Designing a small helical binder for a Hymenobacter N-acetyltransferase

The chemical problem at this site on the Hymenobacter N-acetyltransferase was how to cover leucines, prolines and aromatic rings while accommodating the charged side chains and loop backbone around them. Burying nonpolar surface generally helps binding, whereas burying a polar group without a partner carries a cost.

Target sequence: MLHLLPYHAATHEAAVLALFHSNVPRYFTAPEEADLLRYLRTGLPYFVAVETPDEAAEEDPTGTVVAAAGYALDDDQVDLTWDLVHAGRHGQGLGRLLTEFRLQEAARLFPHQPVQVETSQLTAGFYQKLGFRLLETQPDYWAPDLDLCRLQYEPLAATR

Starting binder, 63 residues: MDYNDLYFKIANLPEENPDISQEEFEEKVSYALKILESSPEYSEEFRKFFKKTVEYLRKRFDQ

A model of the two together, with the target as the first chain:
Amino acid sequence: MLHLLPYHAATHEAAVLALFHSNVPRYFTAPEEADLLRYLRTGLPYFVAVETPDEAAEEDPTGTVVAAAGYALDDDQVDLTWDLVHAGRHGQGLGRLLTEFRLQEAARLFPHQPVQVETSQLTAGFYQKLGFRLLETQPDYWAPDLDLCRLQYEPLAATR
Amino acid sequence: MDYNDLYFKIANLPEENPDISQEEFEEKVSYALKILESSPEYSEEFRKFFKKTVEYLRKRFDQ
Repeated sequence: MLHLLPYHAATHEAAVLALFHSNVPRYFTAPEEADLLRYLRTGLPYFVAVETPDEAAEEDPTGTVVAAAGYALDDDQVDLTWDLVHAGRHGQGLGRLLTEFRLQEAARLFPHQPVQVETSQLTAGFYQKLGFRLLETQPDYWAPDLDLCRLQYEPLAATR
Repeated sequence: MDYNDLYFKIANLPEENPDISQEEFEEKVSYALKILESSPEYSEEFRKFFKKTVEYLRKRFDQ
């Protein structure tokens, strides 16, 4: 059973850091842990996907945090923030679940505002498959051979 | 203490209370803002984000 819950620091901070660490060094650099902690302490909206055994799902969602993601506002633009999926769980629909949830929240709370994400060339294809269009790339932005890819959600493609 | 609890309490008001009047909504926002003002641990980023979210929610009453 998979449950989507609001992030709470007292309960989830260590587990979210474990997600981050599972993605180092391939998807994140070790110094970025400080940036993640700074973000988690802002209080901006953040969510965890928690997986429980089927029997436990009826009573207690205290399973394993397998993914996390959030959003923020930059002026009137919605930015998807800190998408983390445990490295052993990539390719199993967890990133899509969190992205679709946040797109629904952005449409509900901030109608007509653009939704963007910044990522790398390693992950840009994931967002493109979900209806994001690549707007900008900058080589070696995050690190050598780790480029910035900025993408914007294009709802016209989803409505056709 | 948990920023998300305060945020979602306000952000979900229209869905949880579909007949809420603007007066009732502003009363709940005022209470939440008093919590923010009395709690120095809330970040400036959260304060700005919360107020901006309220601005968007107010537009729902304008139709």

The structures and outcomes here were all computed, and none was measured in a lab. Each mutant was built from and compared with the best design so far, called the template. Swaps always refer to the binder, and target residues are identified as such.

1. E to Q at position 15 and Y to F at position 31 left the ranking about level, so the template stayed. Q15 replaced a salt bridge to target R108 with a hydrogen bond and still lay against it, suggesting that the negative charge was dispensable. Binder R60 lost its contacts with that arginine, and position 31 had no steady target contact.

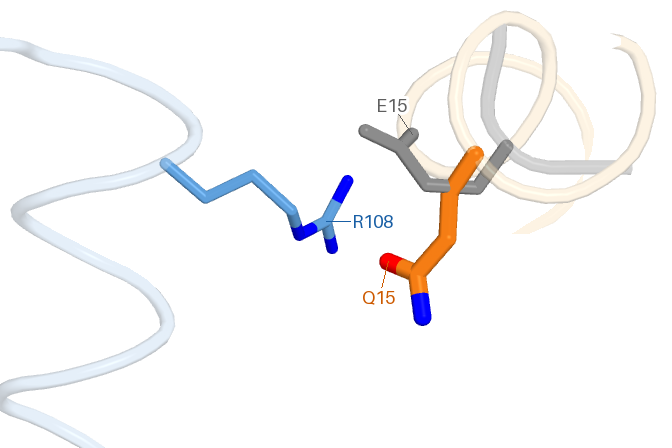
E to Q at position 15 beside target R108, with the old side chain gray, the new one orange and target residues blue. Here and below, any dashes link polar atoms that lie close in one sampled model; some don't hold up in repeat predictions, and the text doesn't count them.

2. N to P at position 4, with Y to F at position 7, was predicted to boost binding, and became the template. Both sat in the first helix. P4 traded a hydrogen bond to the backbone of target Y7 for packing against target P6 and H8. F7 lost the hydrogen bond and packing with target Y71, kept target P45 and reached target L109. Nonpolar packing may have outweighed the lost bonds.

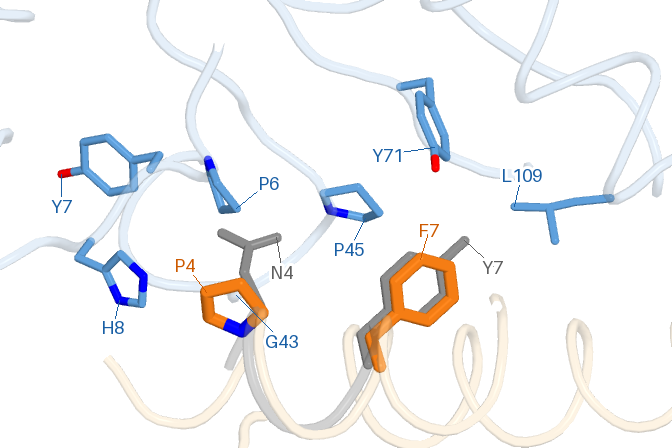
N to P at position 4 and Y to F at position 7, near target P6, H8, P45, Y71 and L109.

3. M to V at position 1, F to N at position 46 and F to L at position 49 scored far below the template. The mutant could not be placed confidently on the target. F49, in the third helix, had covered target L44, P45, A72, L73 and F110, so shrinking it was a plausible cause, though F46 also lost its ring at the patch's edge.

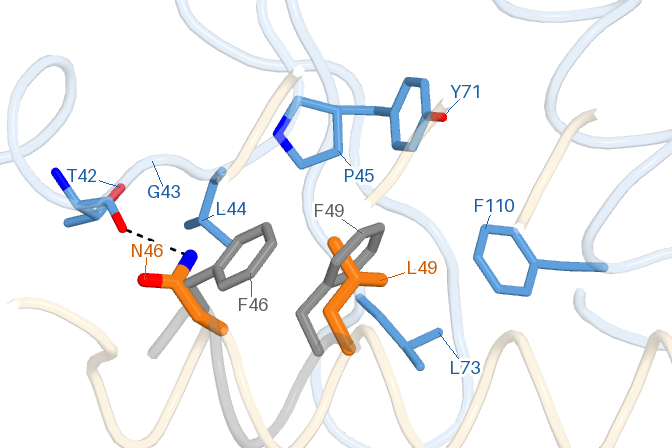
F to L at position 49 and F to N at position 46, with target G43, L44, P45, L73 and F110.

4. E to F at position 45 plus Y to N at position 56 was computed to be strongly unfavorable. Position 45 still rested on target T42. Y56 had hydrogen-bonded to target D76 while packing against target F110 and Q113, but the shorter asparagine kept only F110. The salt bridge from binder K52 to target D76 also disappeared.

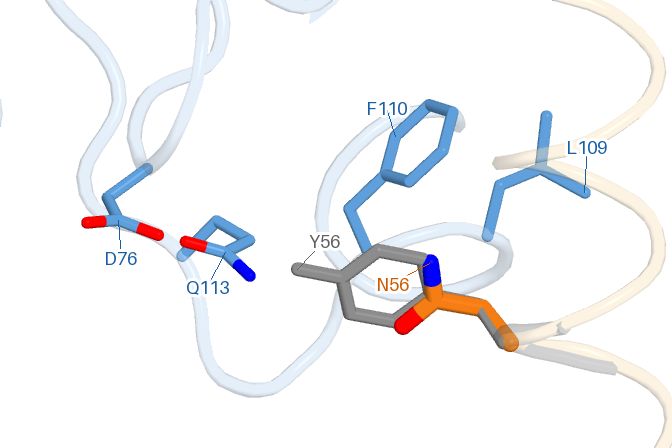
Y to N at position 56, with target D76, F110 and Q113.

5. With N to Y at position 12 and K to P at position 52, the mutant ranked far lower. No reliable binding arrangement emerged. N12 had hydrogen-bonded to target R108, while K52 had lain against target L73 and paired with target D76. A proline within the third helix could also have distorted it.

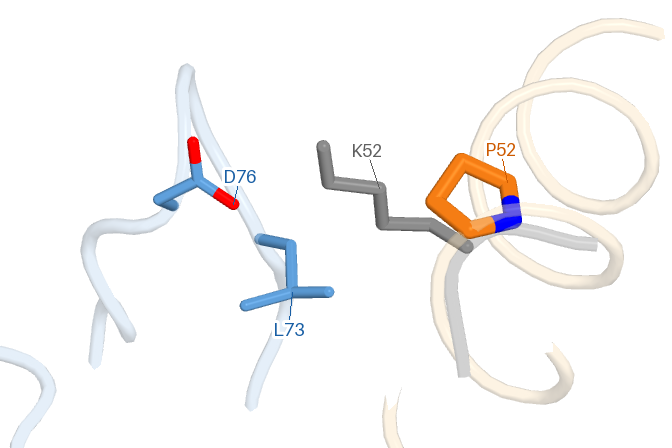
K to P at position 52, overlaid on the template's pose near target L73 and D76.

6. The predicted effect of D to Y at position 5 and F to A at position 7 was strongly negative, and the binder's placement became uncertain. D5 had only grazed target H8, so the likelier cause was removing the ring that covered target P45 and L109.

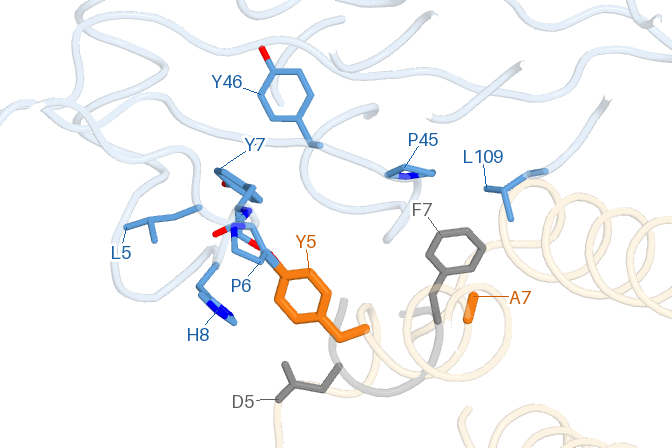
D to Y at position 5 and F to A at position 7, near target H8, P45 and L109.

7. Y to H at position 3 together with D to E at position 5 scored above the template and replaced it. The smaller H3 kept target G43 but left target T42, and E5 made no steady contact. Binder R60 no longer sat near target R108, possibly easing repulsion, although the contacts offered no firm explanation.

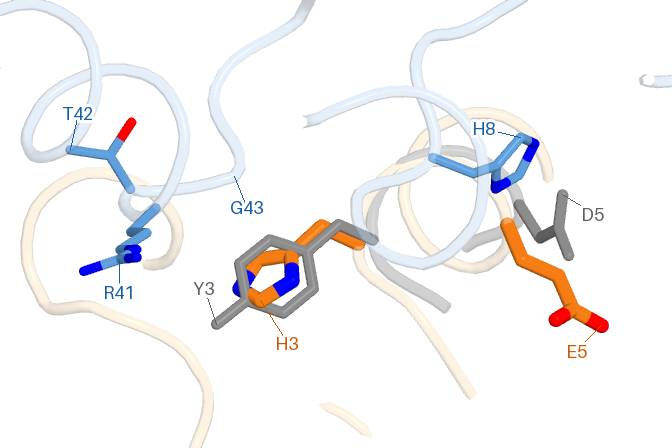
Y to H at position 3 and D to E at position 5, with target H8, T42 and G43.

8. E to K at position 15 and S to T at position 21 made no appreciable difference to the ranking and were not kept. K15 still packed against target R108, despite turning a salt bridge into a meeting of like charges. Position 21 remained away from the interface.

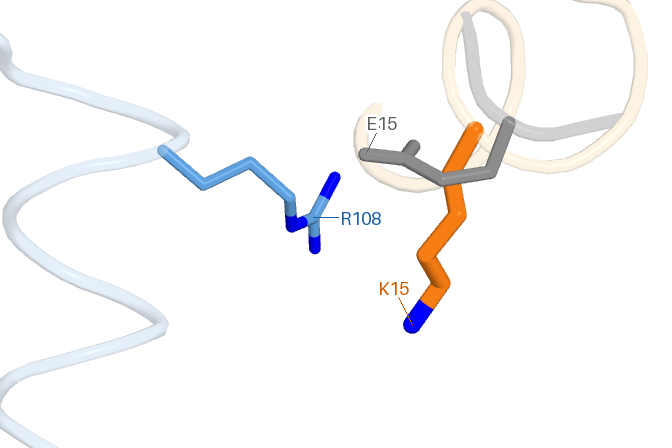
E to K at position 15, beside target R108.

9. F to Y at position 46, K to D at position 48 and K to F at position 52 were predicted to diminish binding sharply. Y46 still touched target G43, and position 48 had no steady partner. F52 retained target L73 but could not form the salt bridge to target D76, one possible cost. Binder F8 and S43 also lost packing on target P6 and T42, respectively.

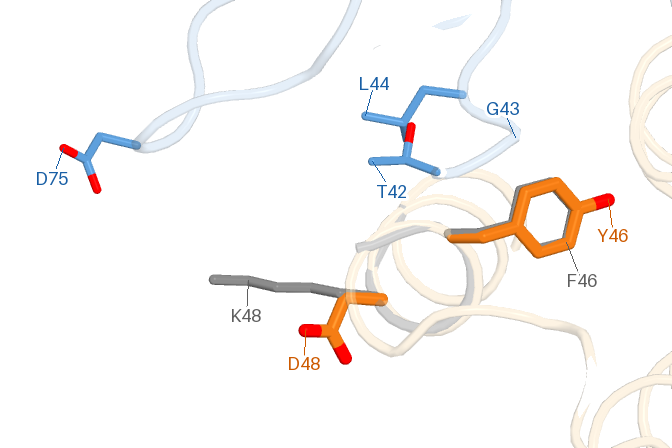
F to Y at position 46 and K to D at position 48, with target T42, G43, L44 and D75.

10. H to W at position 3 with Y to N at position 56 ranked much lower. W3 preserved the contact with target G43. N56 found a hydrogen bond to the backbone of target L109, apparently a poor substitute for tyrosine's hold on target D76, F110 and Q113.

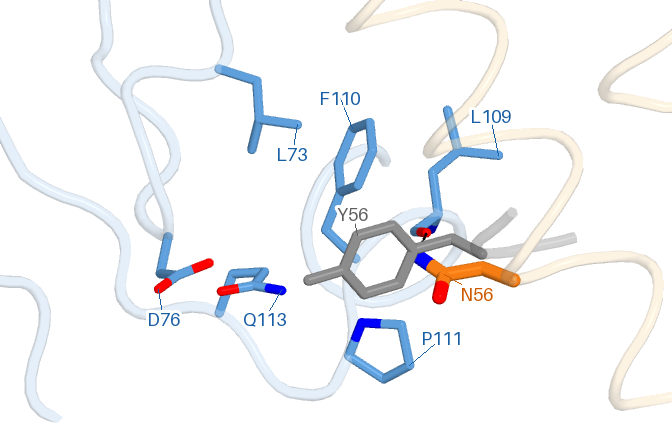
Y to N at position 56, near target D76, L109, F110 and Q113.

11. F to Y at position 8 and E to H at position 15 were computed to be unfavorable. Y8 kept target F47 and gained a hydrogen bond to target E105, but left target P6. H15 lost target R108 altogether. Either packing loss might have outweighed the new bond.

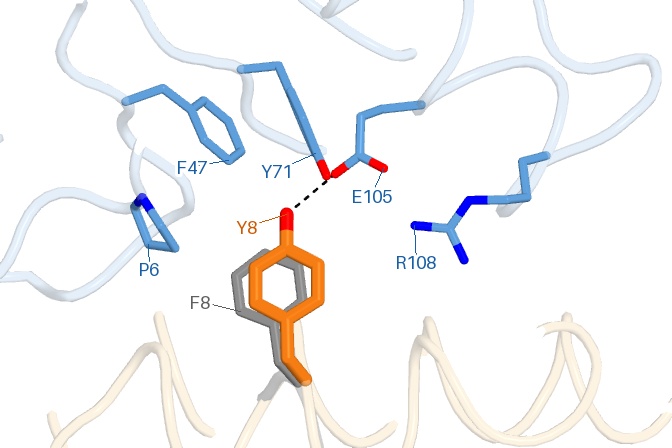
F to Y at position 8, with target P6, F47 and E105.

12. For A to W at position 11 and Y to V at position 56, the predicted effect was severely negative, with no dependable placement. A11 had sat close enough to target R108 for a backbone hydrogen bond, perhaps leaving little room for tryptophan. Valine lacked the reach and hydroxyl that Y56 had used at target D76.

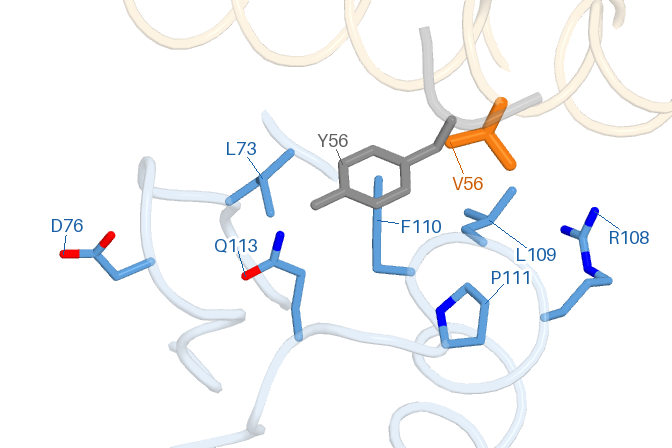
Y to V at position 56, near target D76, F110 and Q113.

13. I to V at position 10, E to K at position 15 and S to T at position 43 ranked higher, giving a new template. T43, in a loop, kept serine's packing on target T42 and the hydrogen bond to its backbone. V10 made no steady contact. K15 again lay beside target R108, but had brought no gain in mutant 8, so subtle packing changes from the other swaps may have mattered.

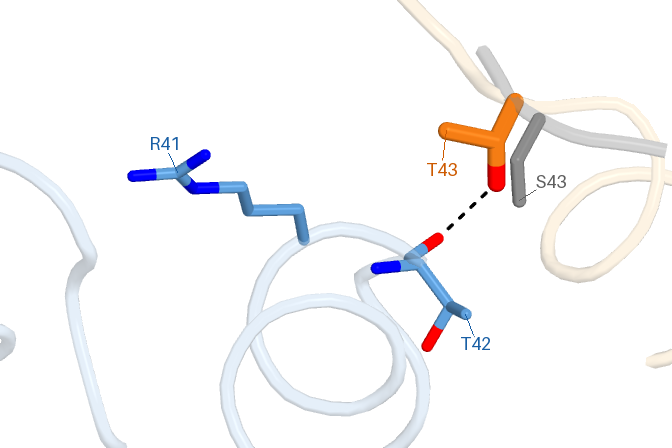
S to T at position 43, with target R41 and T42.

14. H to Q at position 3, F to T at position 46 and T to L at position 53 scored well below the template. Q3 left target G43, T46 hydrogen-bonded to the backbone of target T42, and L53 added target L109 to its contact with target F110. Meanwhile binder T43 lost its hydrogen bond, and binder P4 and K15 lost their packing, suggesting a shifted fit.

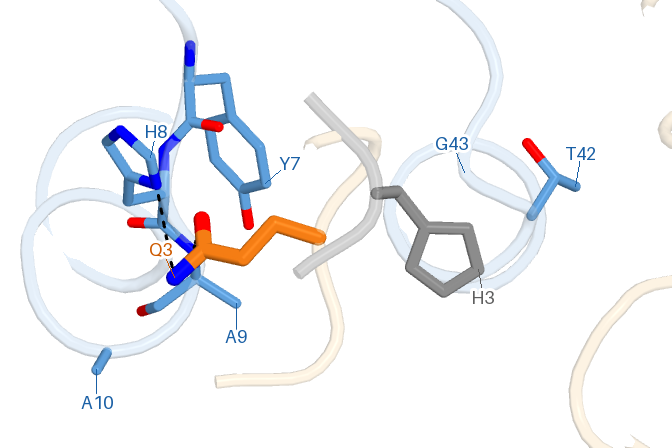
H to Q at position 3, near target H8, T42 and G43.

15. P to L at position 4 plus L to Q at position 57 was predicted to diminish binding greatly. The complex was too uncertain to interpret. P4 had rested on target H8 and may have shaped the helix's start, while L57, only brushing target L109, may have supported the binder's fold.

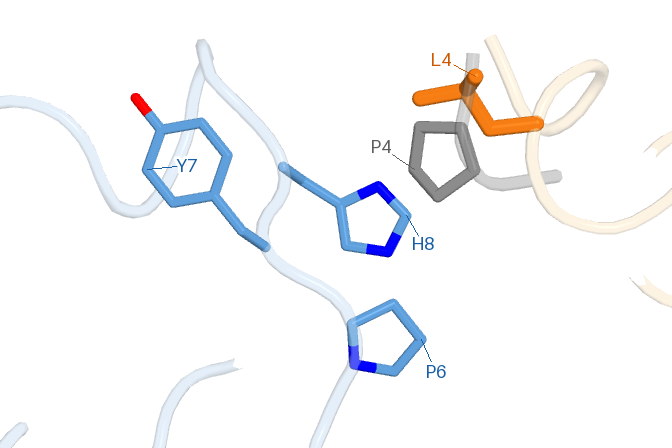
P to L at position 4, overlaid on the template's pose near target P6, Y7 and H8.

16. H to L at position 3 and F to R at position 7 were computed to be highly unfavorable, yielding no convincing docked structure. H3 had touched target G43 and F7 target P45. Putting a charge on that nonpolar proline surface was a plausible liability.

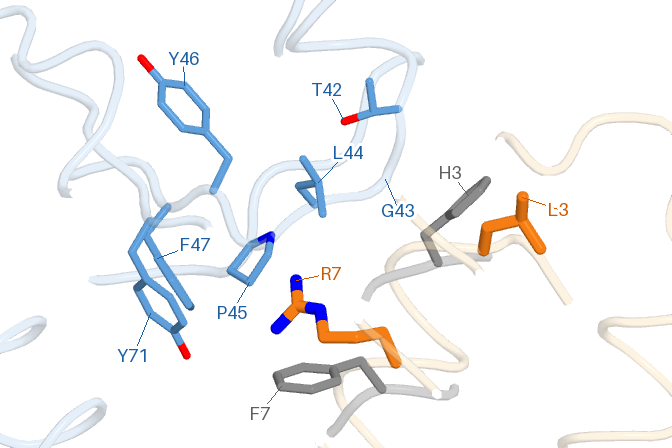
F to R at position 7 and H to L at position 3, with target G43, P45 and Y71.

17. E to Q at position 5 with E to D at position 45 ranked far lower. Q5 lost a marginal touch on target H8, D45 still met target T42, and binder Y56 gained a hydrogen bond to target Q113. These small changes did not explain the drop.

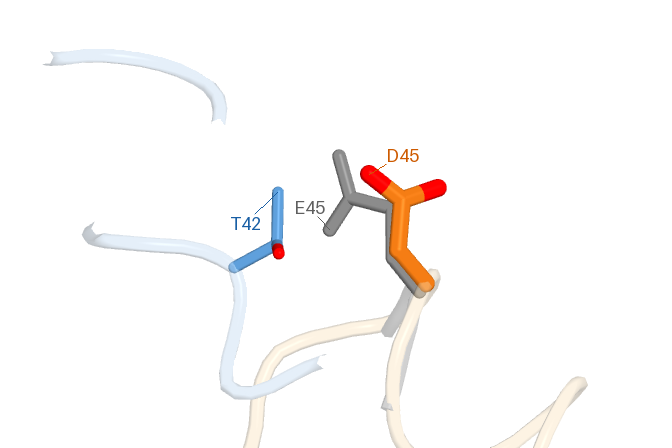
E to D at position 45, beside target T42.

18. H to Y at position 3, F to S at position 46 and Y to Q at position 56 scored far below the template. Y3 still met target G43, while S46 only skimmed target T42. Q56 kept target F110 but lost target D76 and Q113, and binder K52's salt bridge vanished, echoing mutant 4.

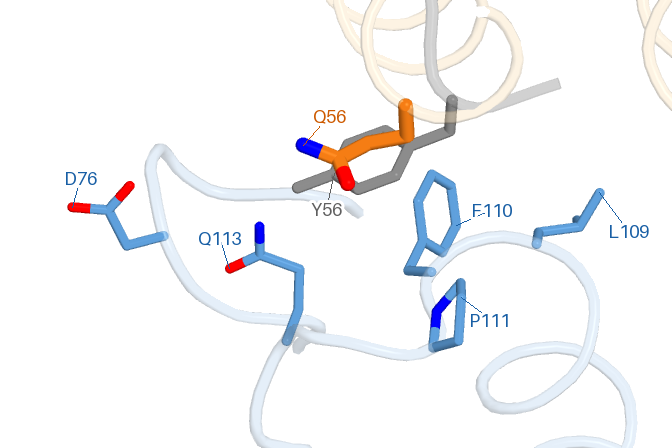
Y to Q at position 56, with target D76, F110 and Q113.

19. P to A at position 4, K to R at position 15 and T to I at position 43 had a large negative predicted effect. The binder's position was unresolved. Alanine removed the ring beside target H8, arginine put a bulkier positive group near target R108, and isoleucine lacked threonine's hydroxyl near target T42. Any could have contributed.

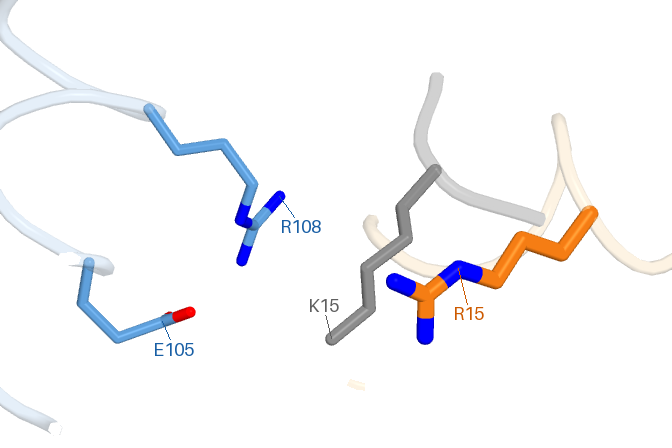
K to R at position 15, overlaid on the template's pose near target E105 and R108.

The best design was mutant 13, which also carried the swaps from mutants 2 and 7. It ranked far higher than the start, with a confidently predicted interface.

Final sequence: MDHPELFFKVANLPKENPDISQEEFEEKVSYALKILESSPEYTEEFRKFFKKTVEYLRKRFDQ

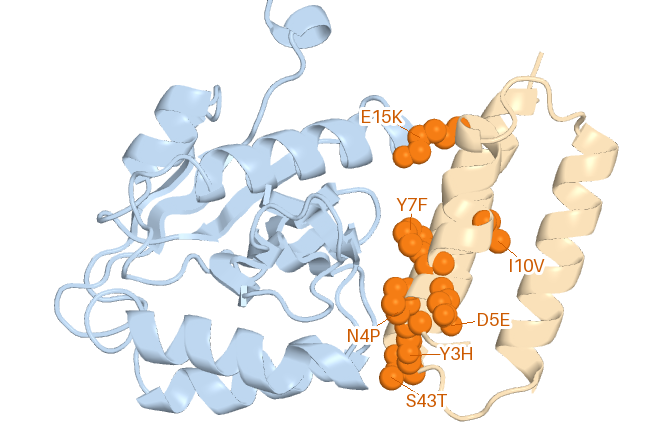
The final complex, with the target pale blue, the binder pale orange and side chains that differ from the start as orange spheres.

The predictions favored a nonpolar center, with binder F49 across target L44, P45, Y71, L73 and F110, binder F7 on target P45, and binder F8 on target P6 and F47. At one edge they favored residues that both packed and made polar bonds: binder K52 and Y56 reached target D76, with binder T53 alongside on target F110.

Elsewhere, the favored design had compact rings at binder P4 and H3 against target H8 and G43, and a small hydroxyl side chain at position 43 beside target T42. Binder A11 and N12 hydrogen-bonded to target R108, which needed no acidic partner at position 15.

The changes to avoid, on these predictions, were shortening Y56, losing the ring at position 7 or 49, and replacing P4, E45, F46 or K52. Every mutant with such a change ranked far lower, although each carried other swaps too, so no single residue's contribution was isolated.